How does a small protein grip a surface that is part oil and part bare backbone? The site on our target, an FBD domain-containing protein from Lactuca, sets the edge of a beta strand beside a largely hydrophobic helix face. The strand offers hydrogen bonds that demand precise alignment, while the helix offers nonpolar surface that needs a matching shape.

Here is the target: MLTTEIGMNHTFRVLMGLLSSCPVLQSICFSEGLMYLGENNLIWSSIPICMSNCLKTVSMKNFHGYNSEICLLKHVLKTARVLERMDIRWSETYLRDLKRKTKARKELEKIVRSSPACVIKFS

And here is the starting design, a 94-residue minibinder: RALRSLPPSLRRRARRLSRRGRRALEALIERGLLSAEEEDGEVFFAFRLDEDDEAGREDFLEFFRALFSADVNSLEIDFDPDGFRYVRVRIRSR

Co-folded model of the target and the binder:
């Protein structure tokens, strides 16, 4: 149990466990976005070593712009020191929703990136 | 035997598991919490998480850690949108 906060999201616990179990991970893809997992206040008691040392690409397909999706991507930008690229592919449902796209882009672009060379690409 | 439900390539990897990793894997299969398939050289897990089942989560993480940790440099993850805490992981070792 990583935290004493009520309502801790179990999916984030599993995700952190997976990342911690892959110390040389270079690439991760969330192939179907990250559905409503709730707003989270997860306290990251430790940062997985792959985030600091190895993770070069993160991609998310079927991106909806949910707060949970944006929160995860923000955390990756803040912690992945060697990240080179973040690829985000919008769900077909929202291809024409310019407000949602603009909002999500602004939220991610304002994060000071732990890897200054990282490029964020939306498609 | 519980391990016979696994794809052949995963059964071969399972032979390298520690006792602890093997117990975790067998527990997951016996409880119906894990199934695995292989498709085009990639391993695909379907793993169900109940919100209150910390033992199941611990068993999955112990299994995954024991089986894949040094081999994995790429992950593909698909989370279940139905409100069940269901994790679907696709693993590709290069």
């Amino acid at each position: 149990m990583l935290t004493t906060e009520i309502g801790m999201n179990h999916t984030f616990r599993v995700l952190m466990g997976l990342l911690s179990s892959c110390p040389v991970l270079q690439s991760i893809c969330f192939s179907e976005g990250l559905m409503y997992l709730g707003e989270n206040n997860l306290i990251w008691s430790s940062i997985p070593i792959c985030m600091s040392n190895c993770l070069k690409t993160v991609s998310m397909k079927n991106f909806h712009g949910y707060n949970s999706e944006i929160c995860l991507l923000k955390h990756v930008l803040k912690t992945a020191r060697v990240l080179e690229r973040m690829d985000i592919r919008w769900s077909e449902t929202y291809l024409r929703d310019l407000k949602r796209k603009t909002k999500a882009r602004k939220e991610l672009e304002k994060i000071v990136r732990s890897s200054p060379a990282c490029v964020i690409k939306f498609s | 035997r519980a391990l016979r439900s696994l794809p052949p390539s995963l059964r071969r990897r399972a032979r390298r598991l520690s006792r602890r990793g093997r117990r975790a894997l067998e527990a997951l299969i016996e409880r119906g919490l894990l199934s695995a398939e292989e498709e085009d050289g990639e391993v695909f897990f379907a793993f169900r998480l109940d919100e209150d089942d910390e033992a199941g989560r611990e068993d999955f993480l112990e299994f995954f850690r024991a089986l894949f940790s040094a081999d994995v440099n790429s992950l593909e993850i698909d989370f279940d949108p139905d409100g069940f805490r269901y994790v679907r992981v696709r693993i590709r070792s290069r």

Every structure and outcome we will see comes from computation, and none has been tested in the laboratory.

At the start, binder residues 73 to 77 pair backbone to backbone with the target strand, from Gln26 to Ser31. The binder's third helix lays Phe60, Leu61, Phe64 and Arg65 across the target's Gly17, Leu18, Ser21 and Cys22. A script chooses the mutations, always applying them to the running best.

We begin with P81D, and predicted affinity is higher. In this binder loop, proline rested against the target's Met35, which aspartate only grazes. The binder's Arg57 gains contact with the target's Arg13, although its Asp78 comes near the like charge of the target's Glu32. Removing the proline ring may let the loop relax, but the contacts offer no clear explanation. This becomes the running best.

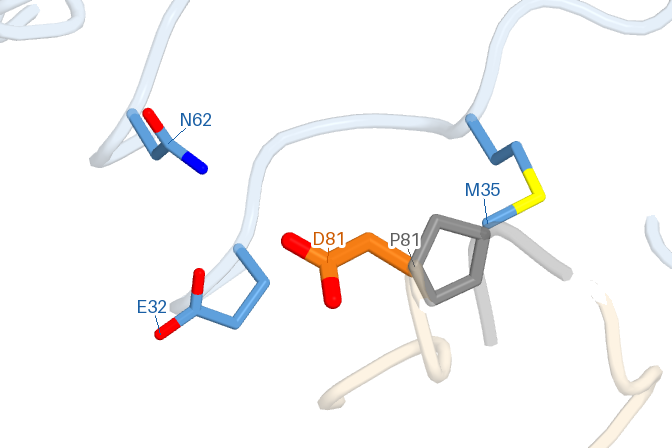
P81D near the target's Glu32, Met35 and Asn62, with the old side chain in gray, the new one in orange and target residues in blue. In every panel, a dashed line is a polar contact in that particular model; some don't hold up in repeat predictions, and the text doesn't count them.

Next comes N73I, which ranks about the same. Asparagine and isoleucine make the same backbone hydrogen bonds to the target's Gln26 and Ser27. Such bonds need no particular side chain, which probably explains the indifference. The running best stays.

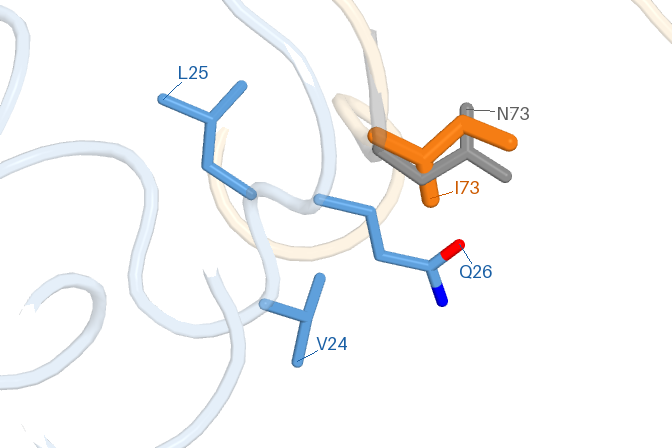
N73I beside the target's Val24, Leu25 and Gln26.

With L61W, predicted affinity is essentially unchanged. Tryptophan keeps leucine's contacts with the target's Gly17 and Leu18 and extends to Val14, but the binder's Leu49 loses its own hold on Val14. The larger ring seems to trade one contact for another, and we keep leucine.

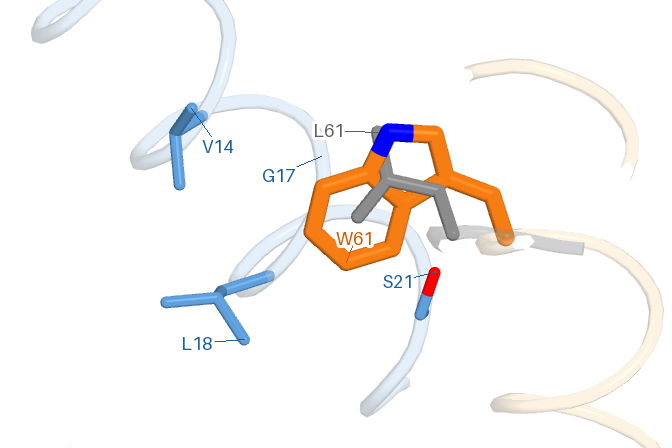
L61W with the target's Val14, Gly17, Leu18 and Ser21.

The variant carrying F64Y and R65E is expected to be a far weaker binder. Tyrosine covers the target's Leu18, Ser21 and Cys22 as phenylalanine did, but brings a hydroxyl to a mostly nonpolar patch. Glutamate still touches Ser21, without arginine's hydrogen bond to it. Either mutation could be responsible, and both are discarded.

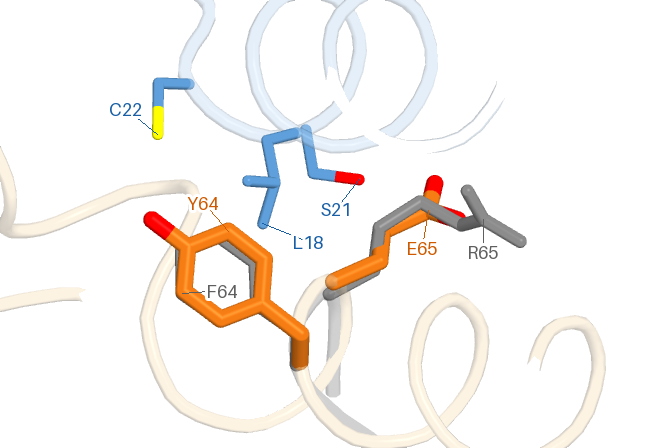
F64Y and R65E with the target's Leu18, Ser21 and Cys22.

Combining L61F, A70V and L75E gives a design that ranks worse. The binder shifts, Phe61 trades the target's Leu18 for Val14, and Val70 loses alanine's faint contact with the target's Val24. Leu75 had nestled against the target's Leu25 and Ile28 while pairing with Ser27 and Cys29, and glutamate gives up both roles. A charge on that oily face is a plausible culprit, though it is not tested alone.

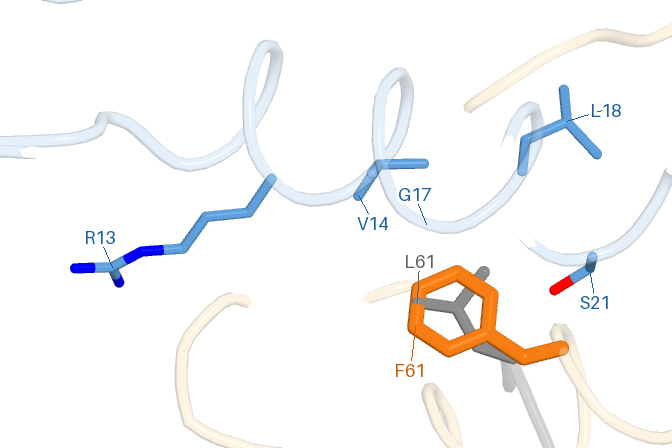
L61F with the target's Arg13, Val14, Gly17, Leu18 and Ser21.

L61H together with R85E is inferior by the score. Histidine keeps the target's Gly17 but lets go of Leu18. On the binder's fourth strand, where arginine had no lasting contact, glutamate forms a hydrogen bond to the target's His10. That bond may not repay the lost hydrophobic packing, and neither mutation is kept.

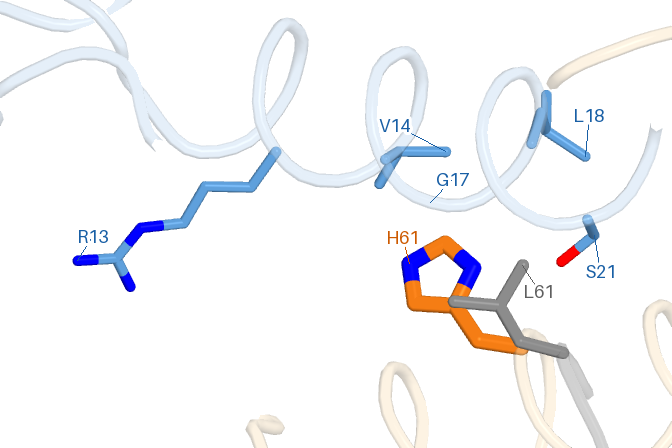
L61H with the target's Arg13, Val14, Gly17, Leu18 and Ser21.

Now N73I returns with I77L, and the variant is expected to be a stronger binder. Ile73 adds side-chain contact with the target's Gln26. Leu77 preserves the strand pairing and the contact with the target's Ile28, though not with Phe30, while the binder's Phe60 and Leu61 reach Val14 on the target helix. Since N73I alone was neutral, the gain probably comes from leucine's different branching, alone or in concert with Ile73. Both enter the running best.

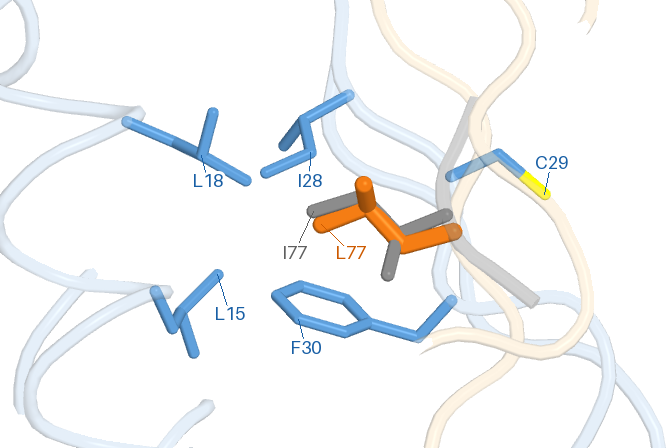
I77L among the target's Leu15, Leu18, Ile28, Cys29 and Phe30.

R65F ranks far worse. Phenylalanine touches only the target's Ser21, just as arginine did, while the binder's Leu61 loses the target's Leu18 and its Phe79 loses Leu15. In these surroundings, the rigid ring appears to disturb existing packing without finding any new surface. Arginine stays.

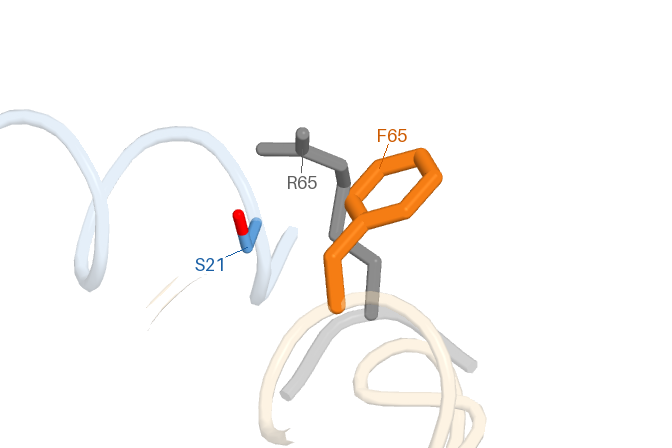
R65F next to the target's Ser21.

D81E leaves predicted affinity about where it was. Both acids lie against the target's Tyr36 and make a backbone hydrogen bond to Thr11. The loop apparently accommodates the extra methylene without profiting from it, so the running best is unchanged.

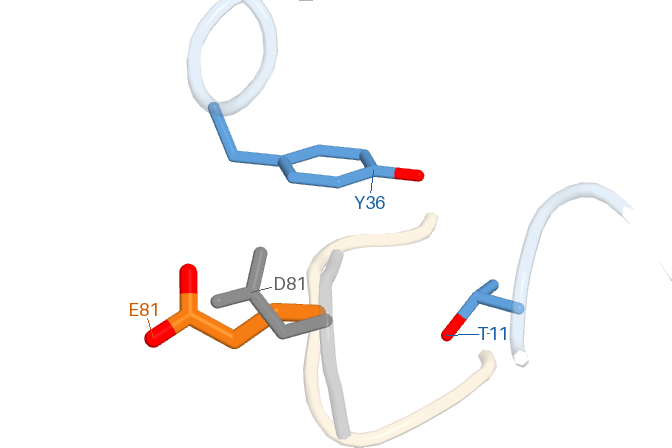
D81E with the target's Thr11 and Tyr36.

When L61F, D80G and D81E come together, predicted affinity is lower. Phe61 touches the same target residues as leucine, but positions 80 and 81 both lose their links to the target's Thr11 and Tyr36. Glycine may leave the loop too flexible to hold its place, although Phe61 could share the blame. We set the variant aside.

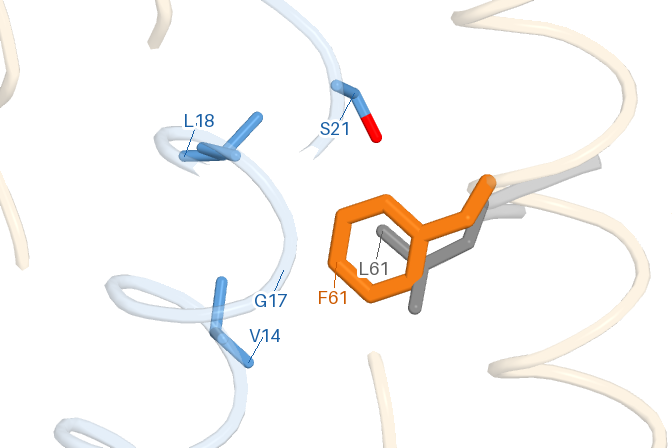
L61F with the target's Val14, Gly17, Leu18 and Ser21.

The pair V72W and F84D is far inferior by the score. The binder's Val72 sat against the target's Cys22, whereas tryptophan merely skims Val24 and Leu25. Phe84 had spanned Thr11, Val14, Leu15 and Leu18 on the target helix, and aspartate abandons them all. A short, charged side chain is a poor chemical match for that surface, but the two losses cannot be separated here.

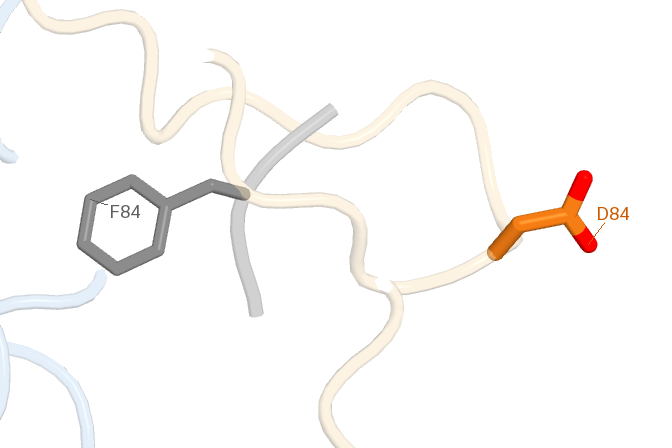
F84D, with the old binder laid onto the new pose and no target residue close enough to be drawn.

F84L on its own ranks worse. Leucine is still hydrophobic, yet of phenylalanine's broad footprint it retains only the target's Val14, and the binder's Asp80 loses its backbone bond to Thr11. The position seems to benefit from the ring's size as well as its oiliness, so Phe84 stays.

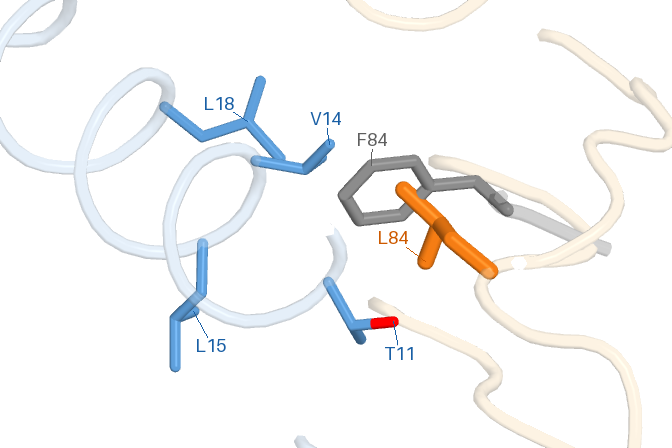
F84L with the target's Thr11, Val14, Leu15 and Leu18.

Taken alone, L61F is expected to give a weaker binder. The ring meets the target's Val14, Gly17 and Leu18 just as leucine does, but the binder's Arg57 and Phe60 both come away from Val14. Bulk alone is an unlikely explanation, since tryptophan was tolerated in an earlier background. Perhaps this particular ring fits its neighbours poorly, and we keep leucine.

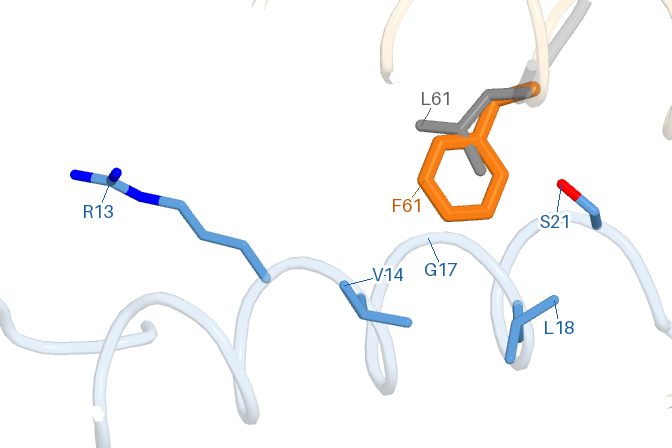
L61F with the target's Arg13, Val14, Gly17, Leu18 and Ser21.

With L77E and Y86L, predicted affinity is far lower. Glu77 still pairs with the backbone of the target's Cys29 and Ser31, but leucine's packing against Ile28 is gone. Leu86 cannot supply tyrosine's hydrogen bond to the target's Ser31. Either loss may matter, and backbone pairing at 77 evidently does not make up for them. Neither mutation goes forward.

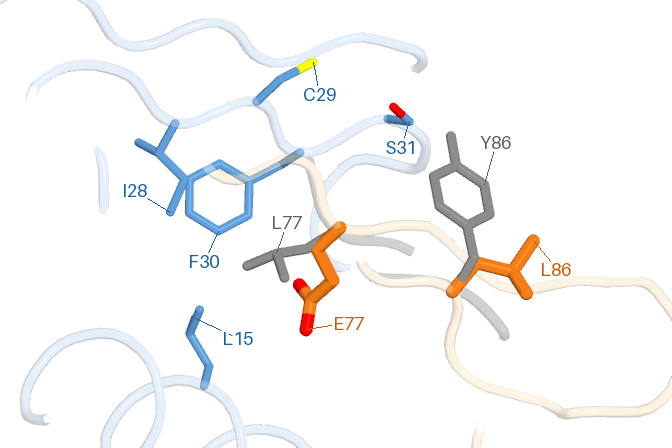
L77E and Y86L with the target's Leu15, Ile28, Cys29, Phe30 and Ser31.

The variant with F64Y, V72L and D80H ranks far worse. The binder moves, and Tyr64 leaves the target's Leu18 and Ser21 to hydrogen bond with the backbone of Pro23. Leu72 loses the target's Cys22, while His80 exchanges Thr11 and Tyr36 for Glu32. The hydroxyl may be drawing the ring toward a polar partner, but again tyrosine is not tested alone. The running best holds.

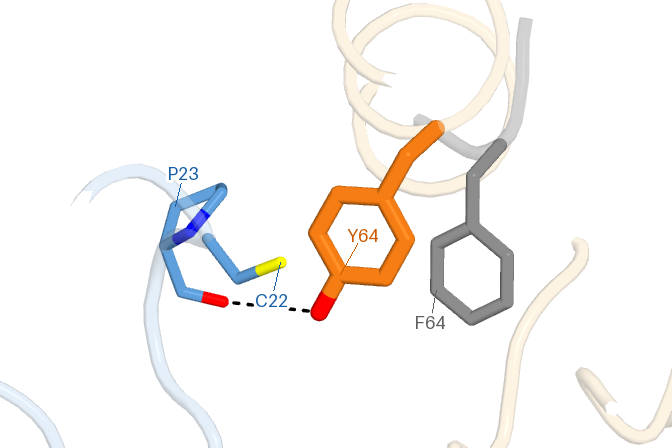
F64Y near the target's Cys22 and Pro23, with the old binder laid onto the new pose.

Now take R65F, F68A and D81E, a combination that is superior by the score. Where arginine touched only the target's Ser21, Phe65 now spreads over Gly17, Leu18 and Ser21. Position 68 has no steady target contact before or after, and Glu81 keeps the target's Tyr36 but loses the bond to Thr11.

Recall that R65F alone ranked far worse, and D81E alone was neutral. One reading is that trimming the binder's Phe68 gives the new ring room to settle, although F68A is never isolated. All three mutations pass into the running best.

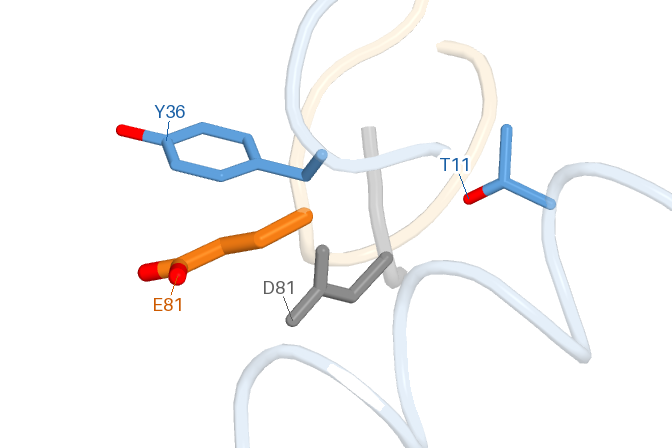
D81E with the target's Thr11 and Tyr36.

E76F, L77I and E81F together are expected to make a far weaker binder. Phe76 keeps the target's Cys29 but loses Ser31. Ile77 retains the strand pairing while exchanging the target's Ile28 for Leu15, and Phe81 moves from the target's Tyr36 to Met35. Reversing the earlier mutation at 77 may contribute, as may placing rings where acids sat. The variant is dropped.

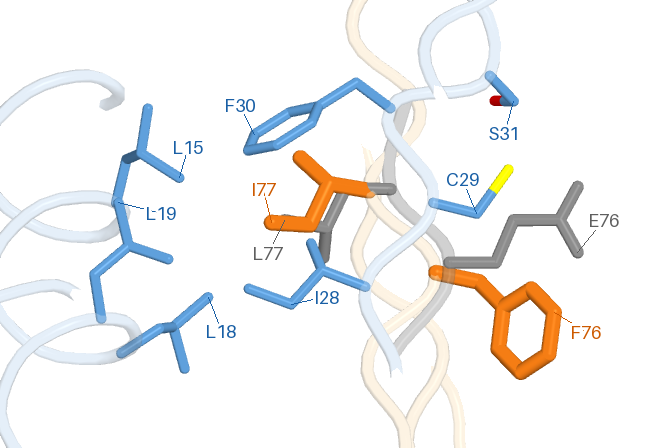
L77I and E76F with the target's Leu15, Leu18, Leu19, Ile28, Cys29, Phe30 and Ser31.

For F64I, predicted affinity is far lower. Phenylalanine bridged the target's Leu18 and Cys22, whereas isoleucine reaches only Leu18. This time the mutation stands alone, and it suggests that the site needs the reach and flat face of the ring. Phe64 remains.

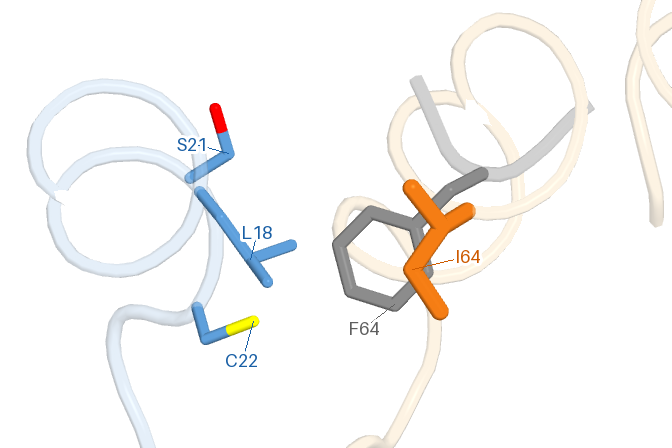
F64I with the target's Leu18, Ser21 and Cys22.

R16E ranks about level with the running best. This position lies in the binder's first helix, where neither arginine nor glutamate makes steady contact with the target. That probably explains why reversing the charge matters so little, and the mutation is not adopted.

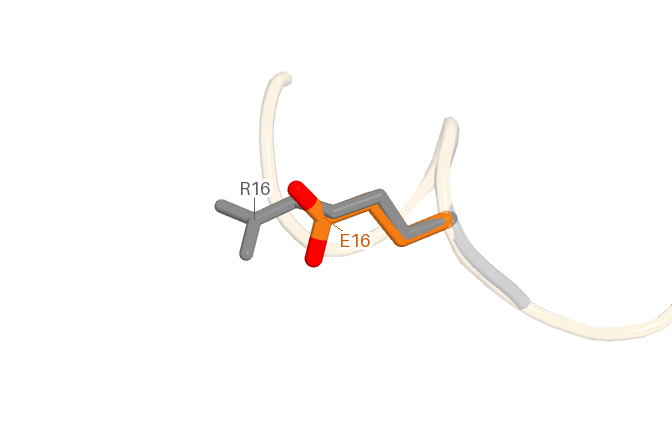
R16E, with no target residue close enough to be drawn.

The overall best is therefore the variant that introduced R65F, F68A and D81E. Relative to the start it carries R65F, F68A, N73I, I77L and P81E. It ranks far better than the starting design, and its interface is predicted with confidence.

Its sequence is: RALRSLPPSLRRRARRLSRRGRRALEALIERGLLSAEEEDGEVFFAFRLDEDDEAGREDFLEFFFALASADVISLELDFDEDGFRYVRVRIRSR

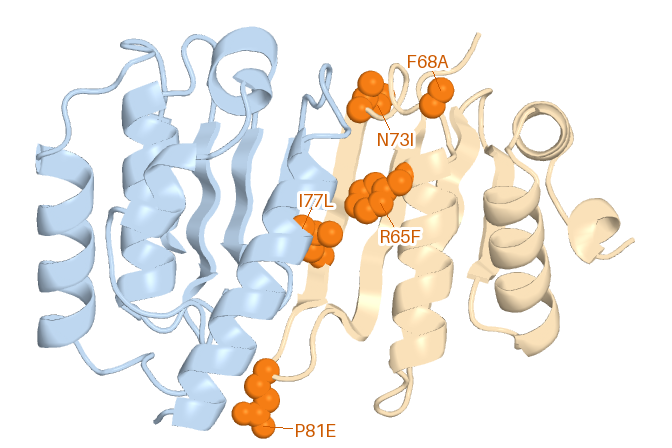
The whole final complex, with the target in pale blue, the binder in pale orange and the side chains that differ from the start as orange spheres.

So what does this target want from a binder? The predictions favor a strand at binder positions 73 to 77 that pairs with the target from Gln26 to Ser31 and turns nonpolar side chains toward Leu25, Ile28 and Phe30. Leucine suits both 75 and 77, and variants with glutamate at either position rank worse.

Over the target helix, the predictions favor carefully fitted hydrophobic groups. The binder's Phe64 bridges Leu18 and Cys22, its Phe84 covers Val14, and replacing either with an aliphatic residue lowers predicted affinity. Leucine at 61 and valine at 72 are never bettered, and Phe79 rests against the target's Thr11 and Leu15 in the best design. Phenylalanine at 65 is favored only in the company of Ala68 and Glu81.

Near the target's Thr11 and Tyr36, the predictions favor keeping the binder's Asp80, with either acid at 81. They argue against putting charged or polar groups on the oily face, shrinking the rings at 64 and 84, or adding an aromatic side chain without regard to the neighbours it must fit among.